Biochemist: A phenylalanine on one helix, with leucines further along and acidic residues nearby, marks this site on the Dictyostelium GSKIP domain-containing protein. The binder is a nanobody, and both chains are numbered sequentially.

Target: MNNFKEEIDDAINDIEYGVEKVELVLDHPISEINHVAVIKTNTKDNLELLIKMSLVDGYSIIEYINKTKDTQLEEGLDFQKSFDSLPNLLMYYSPEFQKQFGLKLFERLSNIKS

Starting nanobody: QVQLVESGGGLVQAGGSLRLSCAASERTSSRFIMGWFRQAPGKEREFVAAIIWYEDSTDYADSVKGRFTISRDNNKNTISLQMNSLKPEDTAVYYCAAIRVRNGSLRGISYGHWGQGTQVTVSS

Co-folded model of the target and the binder:
């Protein structure tokens, strides 16, 4: 029985289509806290985010690496901001995730049957 | 439950413009996405445009990009579709839909009610 494990898996599955890579970070010191996990996400914007997932506090960025020298992306990062879901965090910070969300949404909407 | 009423359809010459409106019976939350679909005679219903939550993020079918603009009226529970440079192939019944995406997750998409539709006819 691991409801928290299932929530981690669901969060990863919710964004996998719109990023280069997403994975659970094992053995991070912060994950020693009960019901806290750390998720690493490489966005299609060449931004690597280390994201804290907490059942109590939601999702927030704890570290980043900007591989492109495009400082506009990192200037928008707010380490004090928390989100109620991983997709909402990425929608806020990752223009390429927003694009992929729209494309996937369009794909789903195009298959609606009357 | 959400009820949707489309308006603004009509007959227009090719190259002309029309503006469609869709009124929702209750205020949408930040989780709702509203969109336009259309169905031409003998074809399946197809996606036209959506406005993704209240931040005014939008997406369009390729066939209408650059010609159609979806927008939301902040003072009313309505969305609009401005259709410019209309072509005969845009002739269809246009439907409004309310789409809920729970927590930004595509696994949580639920489609609300469809309106009754409004006819747009573009003559050449």
């Amino acid at each position: 029985m691991n409801n928290f494990k299932e929530e981690i898996d669901d969060a990863i599955n919710d964004i996998e289509y719109g990023v280069e890579k997403v994975e659970l970070v094992l053995d991070h010191p912060i994950s020693e806290i009960n019901h806290v996990a750390v998720i690493k996400t490489n966005t299609k914007d060449n931004l690597e985010l280390l994201i804290k997932m907490s059942l109590v506090d939601g999702y927030s960025i704890i570290e980043y690496i900007n591989k492109t020298k495009d400082t506009q992306l990192e200037e928008g990062l707010d380490f004090q901001k928390s989100f109620d879901s991983l997709p909402n965090l990425l929608m806020y910070y990752s223009p390429e995730f927003q694009k992929q969300f729209g494309l996937k949404l369009f794909e789903r909407l195009s298959n609606i049957k009357s | 439950q959400v009820q949707l009423v489309e308006s603004g359809g009509g007959l227009v010459q090719a190259g002309g413009s029309l503006r469609l409106s869709c009124a929702a019976s209750e205020r949408t939350s930040s989780r709702f996405i509203m969109g336009w679909f259309r169905q031409a005679p003998g074809k399946e219903r197809e996606f036209v445009a959506a406005i993704i939550w209240y931040e005014d993020s939008t997406d369009y079918a390729d066939s209408v990009k650059g010609r159609f603009t979806i927008s939301r009226d902040n003072n009313k529970n309505t969305i609009s579709l401005q259709m410019n440079s209309l072509k005969p192939e845009d002739t269809a019944v246009y439907y409004c839909a309310a789409i809920r995406v729970r927590n930004g997750s595509l696994r949580g998409i639920s489609y609300g009610h469809w309106g009754q539709g409004t006819q747009v006819t573009v003559s050449s």

How do they meet?

Structural biologist: Mostly through CDR3, which covers target Phe101, Leu105 and Leu109 and reaches Asp14. Every structure and every shift in binding here is computed, with no measurement to confirm it.

Biochemist: What happens with Ser30 to Gly, Arg107 to Asp and Tyr111 to Phe?

Structural biologist: Predicted binding is essentially unchanged, so we keep the starting design. In CDR3, Asp107 trades arginine's salt bridge with target Asp14 for one with Arg108, but sits near Asp14's like charge. Phe111 covers target Leu109 and Ile112 as tyrosine does. Position 30, in CDR1, makes no lasting contact.

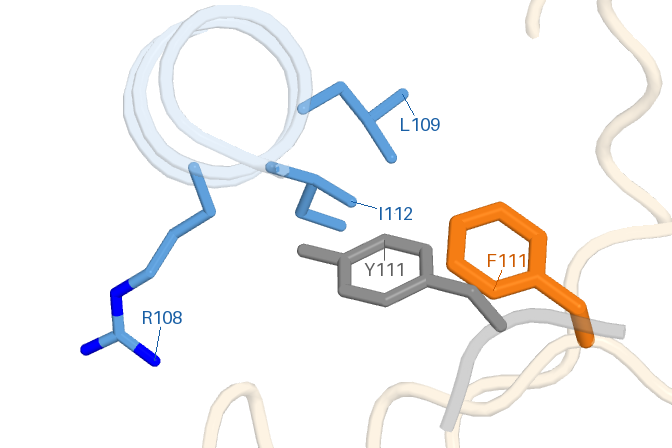
Tyr111 to Phe beside target Leu109 and Ile112, with the old side chain gray, the new one orange and target residues blue. The close-ups each come from a single predicted structure, whose polar contacts are dashed; the discussion ignores those that don't recur across predictions.

Biochemist: And Ile52 to Glu in CDR2, with Gly104 to Asn in CDR3?

Structural biologist: This mutant ranks far lower and is dropped. Ile52 rests on target Leu105 and Gly104 grazes Pro87, Asn88 and Phe101, but the mutant has no reliable placement, so contacts cannot explain the loss.

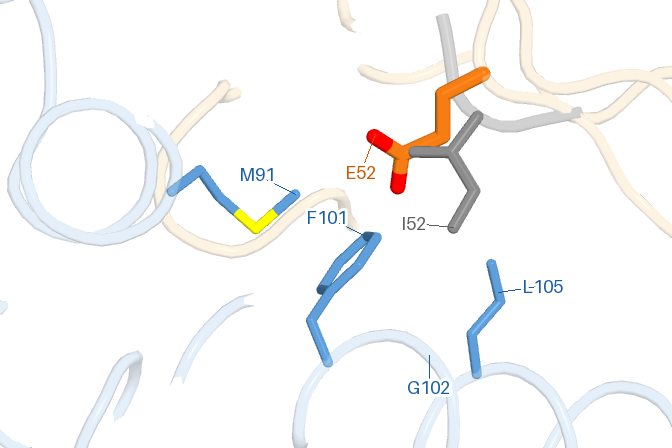
Ile52 to Glu, overlaid on the earlier pose, near target Phe101 and Leu105.

Biochemist: Suppose Gly104 to Asn comes with Asp59 to Tyr and Tyr111 to Val.

Structural biologist: Predicted affinity is much higher, making this the best design so far. Asn104 lies against target Pro87, Met91 and Phe101 and hydrogen-bonds to Asn88. In CDR2, Tyr59 covers target Gly102, Leu105 and Phe106, where aspartate only brushes Phe106. Val111 keeps target Ile112 but loses Leu109. Added packing plausibly helps, though no single change can take the credit.

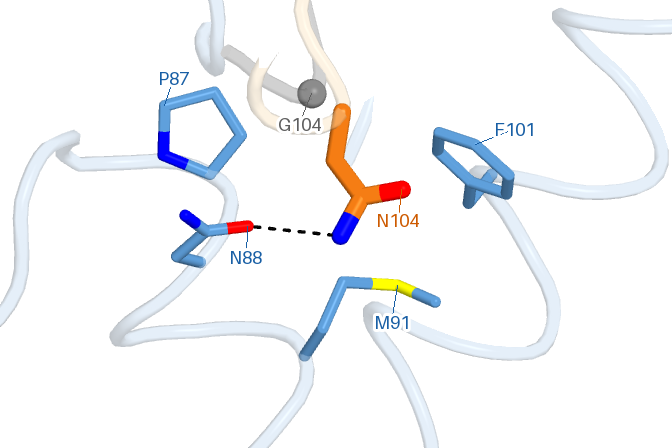
Gly104 to Asn among target Pro87, Asn88, Met91 and Phe101.

Biochemist: From there, Leu106 to Pro and Arg107 to Ser in CDR3?

Structural biologist: The modelled interaction gets much weaker. Proline touches target Tyr17 and Lys104 but gives up leucine's hold on Phe101 and Leu105, while serine loses the salt bridge to Asp14. Either loss could contribute.

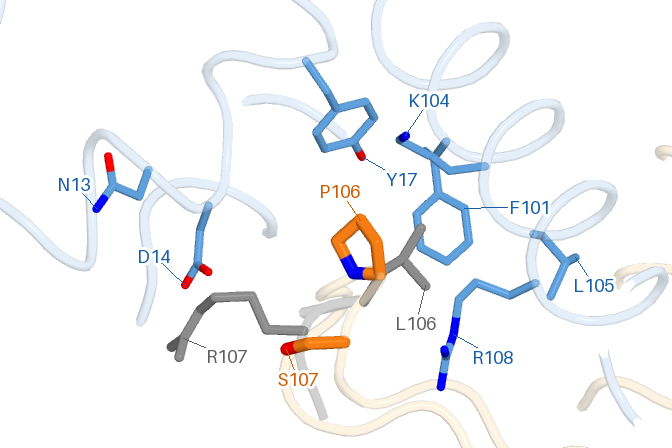
Leu106 to Pro and Arg107 to Ser near target Asp14, Tyr17, Phe101 and Leu105.

Biochemist: What about Arg31 to Tyr in CDR1, plus Asn104 to Ile?

Structural biologist: It is expected to be a far weaker binder. Arg31 has no stable contact in the best design so far, whereas isoleucine cannot reproduce Asn104's side-chain hydrogen bonding. That may matter, but the mutant's position on the target is too uncertain to tell.

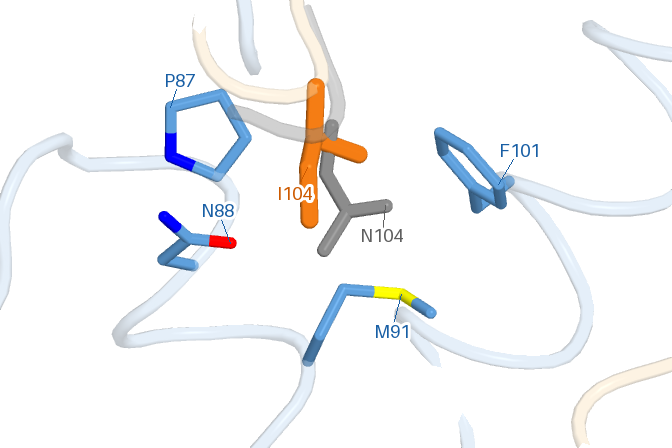
Asn104 to Ile near target Pro87, Asn88, Met91 and Phe101.

Biochemist: How do Thr28 to Leu, Tyr59 to Asp and Leu106 to Ser fare?

Structural biologist: Predicted binding is sharply reduced. Ser106 loses target Phe101 and Leu105, and Asp59 retains only Phe106, so two nonpolar contacts shrink together, the likely cause. Position 28, in CDR1, stays off the interface.

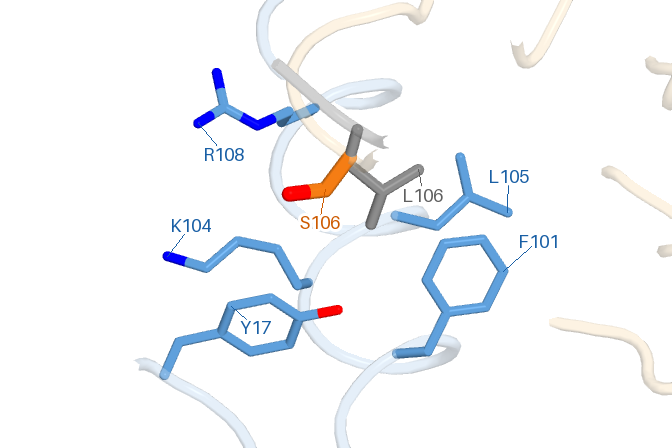
Leu106 to Ser beside target Phe101, Lys104 and Leu105.

Biochemist: And Asn103 to His with Asn104 to Tyr, both in CDR3?

Structural biologist: The pair ranks lower. His103 keeps the backbone hydrogen bond to target Ser85 and gains a bond to Asp84, and Tyr104 packs where asparagine does. Both asparagines' hydrogen bonds to target Asn88 disappear, which may outweigh the gain.

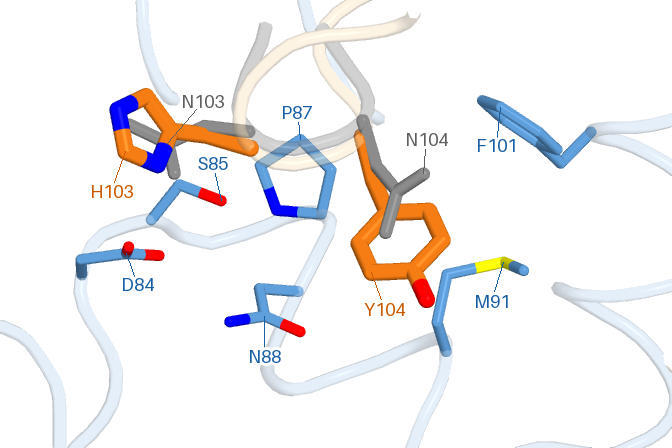
Asn103 to His and Asn104 to Tyr near target Asp84, Ser85 and Asn88.

Biochemist: What does Ser110 to Gln do alone?

Structural biologist: Predicted affinity stays about level, and serine is kept. This CDR3 serine only skims target Ile112 and glutamine finds no lasting partner, so little seems to depend on it.

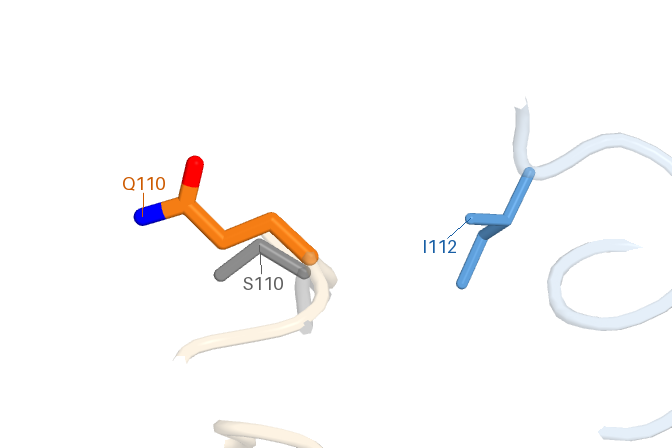
Ser110 to Gln near target Ile112.

Biochemist: Take Tyr59 to Gln, Ile99 to Asp and Leu106 to Phe together.

Structural biologist: The modelled interaction gets weaker. Phe106 of the binder reaches more target residues, including Tyr17, but Gln59 loses target Gly102 and Leu105. In CDR3, Asp99 exchanges packing on target Leu109 for a salt bridge with Arg108. The nanobody also shifts, and framework Phe47 leaves Leu109, so the cause is hard to assign.

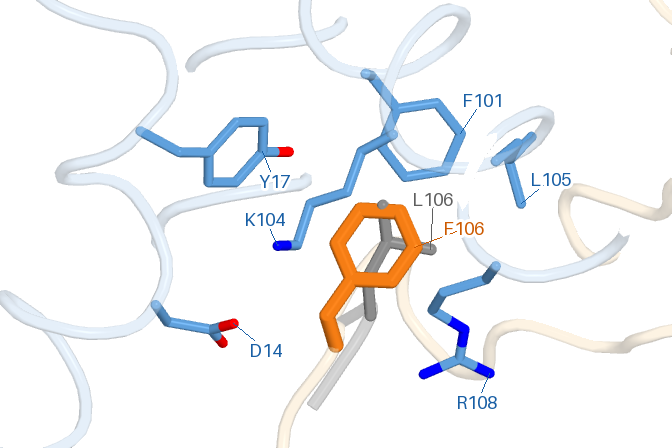
Leu106 to Phe among target Tyr17, Phe101, Lys104, Leu105 and Arg108.

Biochemist: And Leu106 to Thr by itself?

Structural biologist: Predicted binding is reduced. Threonine still meets target Phe101 and Lys104 but no longer Leu105. Since this change stands alone, it suggests the position needs a longer nonpolar side chain.

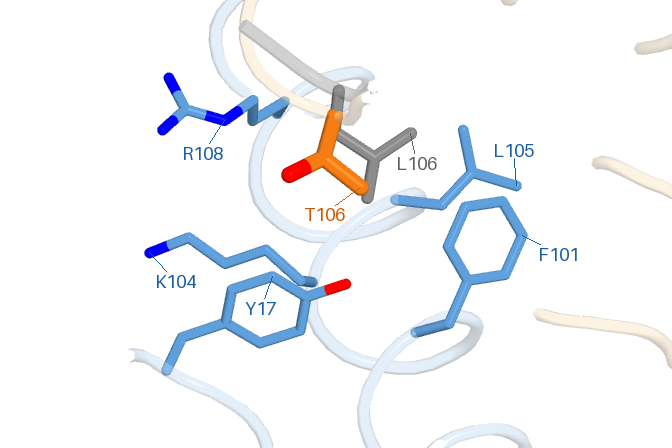
Leu106 to Thr beside target Phe101, Lys104 and Leu105.

Biochemist: What of Arg102 to Pro and Arg107 to Met in CDR3?

Structural biologist: This is expected to be a stronger binder, and it becomes the best design so far. Met107 lies along target Asn13 and Asp14 without arginine's salt bridge, so that bridge appears dispensable. Position 102 has no steady contact either way, but proline might stiffen the loop. Binder Val101 and Leu106 also regain target Phe101 and Tyr17, respectively. The two changes' shares are unknown.

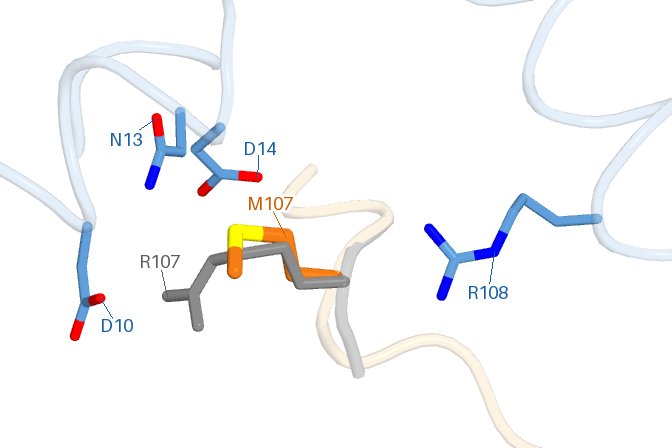
Arg107 to Met near target Asp10, Asn13 and Asp14.

Biochemist: On that design, Asn104 to Trp and Met107 to Tyr?

Structural biologist: Predicted affinity is lower. Trp104 keeps the packing but forfeits the hydrogen bond to target Asn88. Tyr107 adds contact with target Arg108, while binder Leu106 loses its backbone bond to that arginine. The rings may be poor substitutes for those polar links.

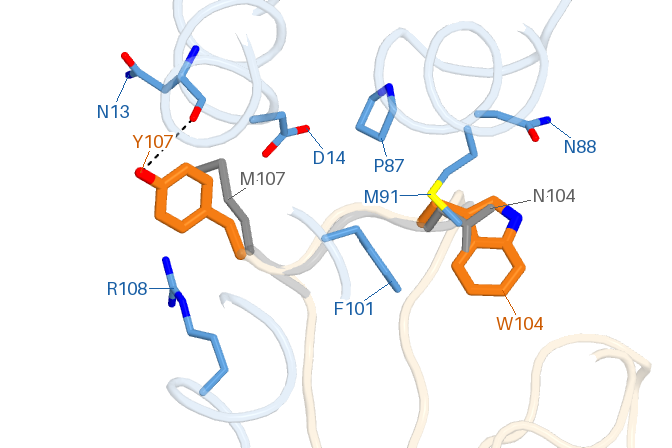
Asn104 to Trp and Met107 to Tyr near target Asp14, Asn88, Phe101 and Arg108.

Biochemist: What about just Ile99 to Leu?

Structural biologist: It ranks lower. Both isomers sit against target Leu109, so the direct contact explains little. Binder Leu106 loses target Tyr17, hinting that the branching at 99 influences how the loop sits.

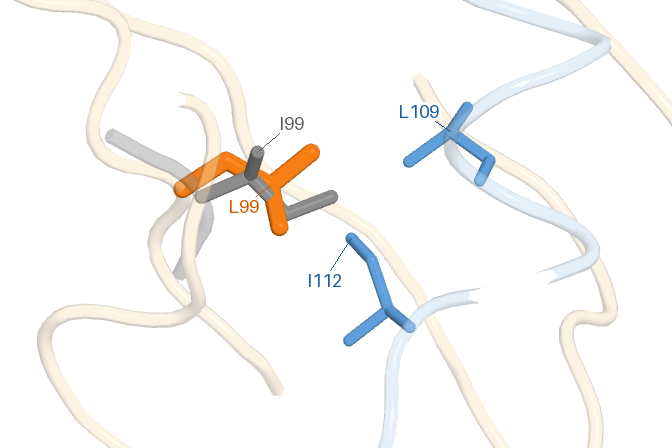
Ile99 to Leu beside target Leu109 and Ile112.

Biochemist: And Tyr59 to Met with Leu106 to Arg?

Structural biologist: Predicted binding is greatly reduced, and no dependable complex emerges. Tyr59's ring is gone from target Phe106, and arginine would bring positive charge near target Lys104 and Arg108, where leucine fits. Both explanations are conjecture.

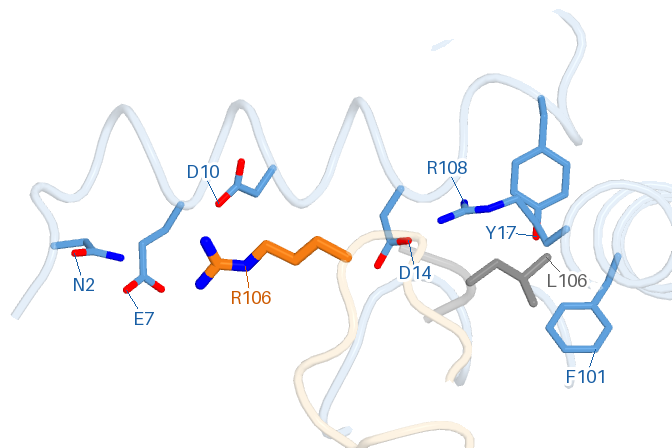
Leu106 to Arg, overlaid on the earlier pose, near target Asp14, Tyr17, Phe101 and Arg108.

Biochemist: How does Ile52 to Glu do on its own?

Structural biologist: Predicted binding is improved, giving a new best design so far. Glutamate packs against target Leu105 as isoleucine does, presumably through its methylenes, and binder Tyr59 now reaches Leu105 and Leu109. The benefit may therefore be indirect. The same change belongs to an earlier, far lower-ranking mutant, so its surroundings seem to matter.

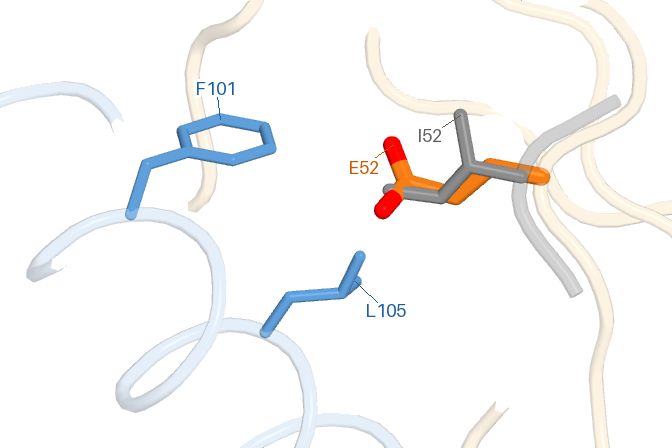
Ile52 to Glu beside target Phe101 and Leu105.

Biochemist: And Leu106 to Met?

Structural biologist: The modelled interaction is about as strong, so leucine stays. Methionine, also long and nonpolar, preserves the packing on target Tyr17, Phe101, Lys104 and Leu105. An extra backbone hydrogen bond to Asp14 brings no evident advantage.

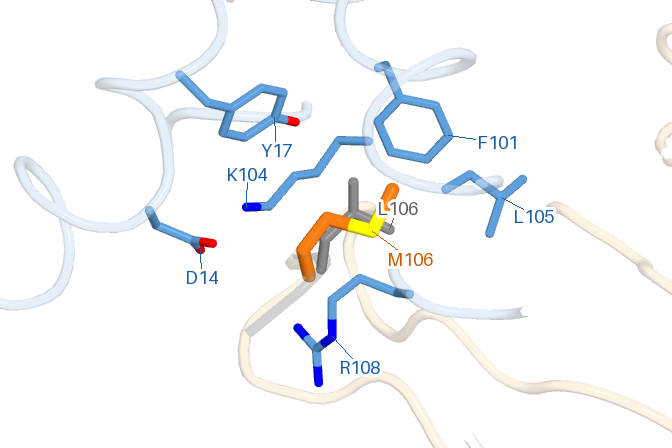
Leu106 to Met among target Asp14, Tyr17, Phe101, Lys104 and Leu105.

Biochemist: Which design comes out best overall?

Structural biologist: The one carrying Glu52, Tyr59, Pro102, Asn104, Met107 and Val111. It is expected to be a much stronger binder than the start, with a confidently modelled interface.

Its sequence: QVQLVESGGGLVQAGGSLRLSCAASERTSSRFIMGWFRQAPGKEREFVAAIEWYEDSTYYADSVKGRFTISRDNNKNTISLQMNSLKPEDTAVYYCAAIRVPNNSLMGISVGHWGQGTQVTVSS

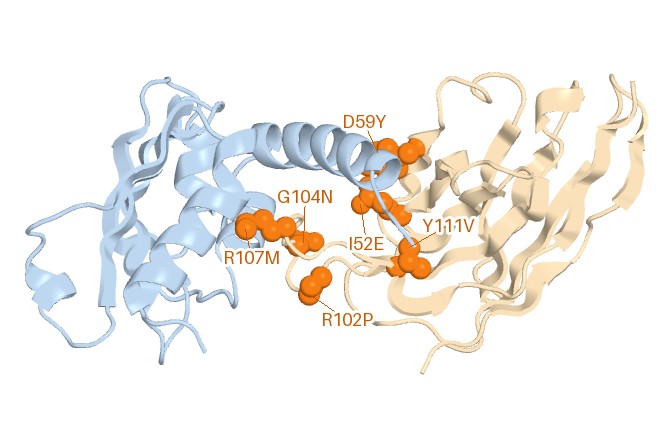
The final complex, with the target pale blue, the binder pale orange and side chains that differ from the start as orange spheres.

Biochemist: So what does this target want?

Structural biologist: The predictions favor broad coverage of its helix from Phe101 to Ile112. On the binder, that means leucine or methionine at 106 against target Tyr17, Phe101 and Leu105, and isoleucine at 99 against target Leu109, supported by framework Phe37 and Phe47. In this background, they also favor Glu52 beside target Leu105.

With less certainty, because these changes come in groups, they favor tyrosine at 59 over target Leu105 and Phe106, asparagines at 103 and 104 for hydrogen bonds to target Ser85 and Asn88, and Pro102 with Met107. They argue against short or charged side chains at 106, large rings or isoleucine at 104, and assuming that a new salt bridge makes up for lost packing.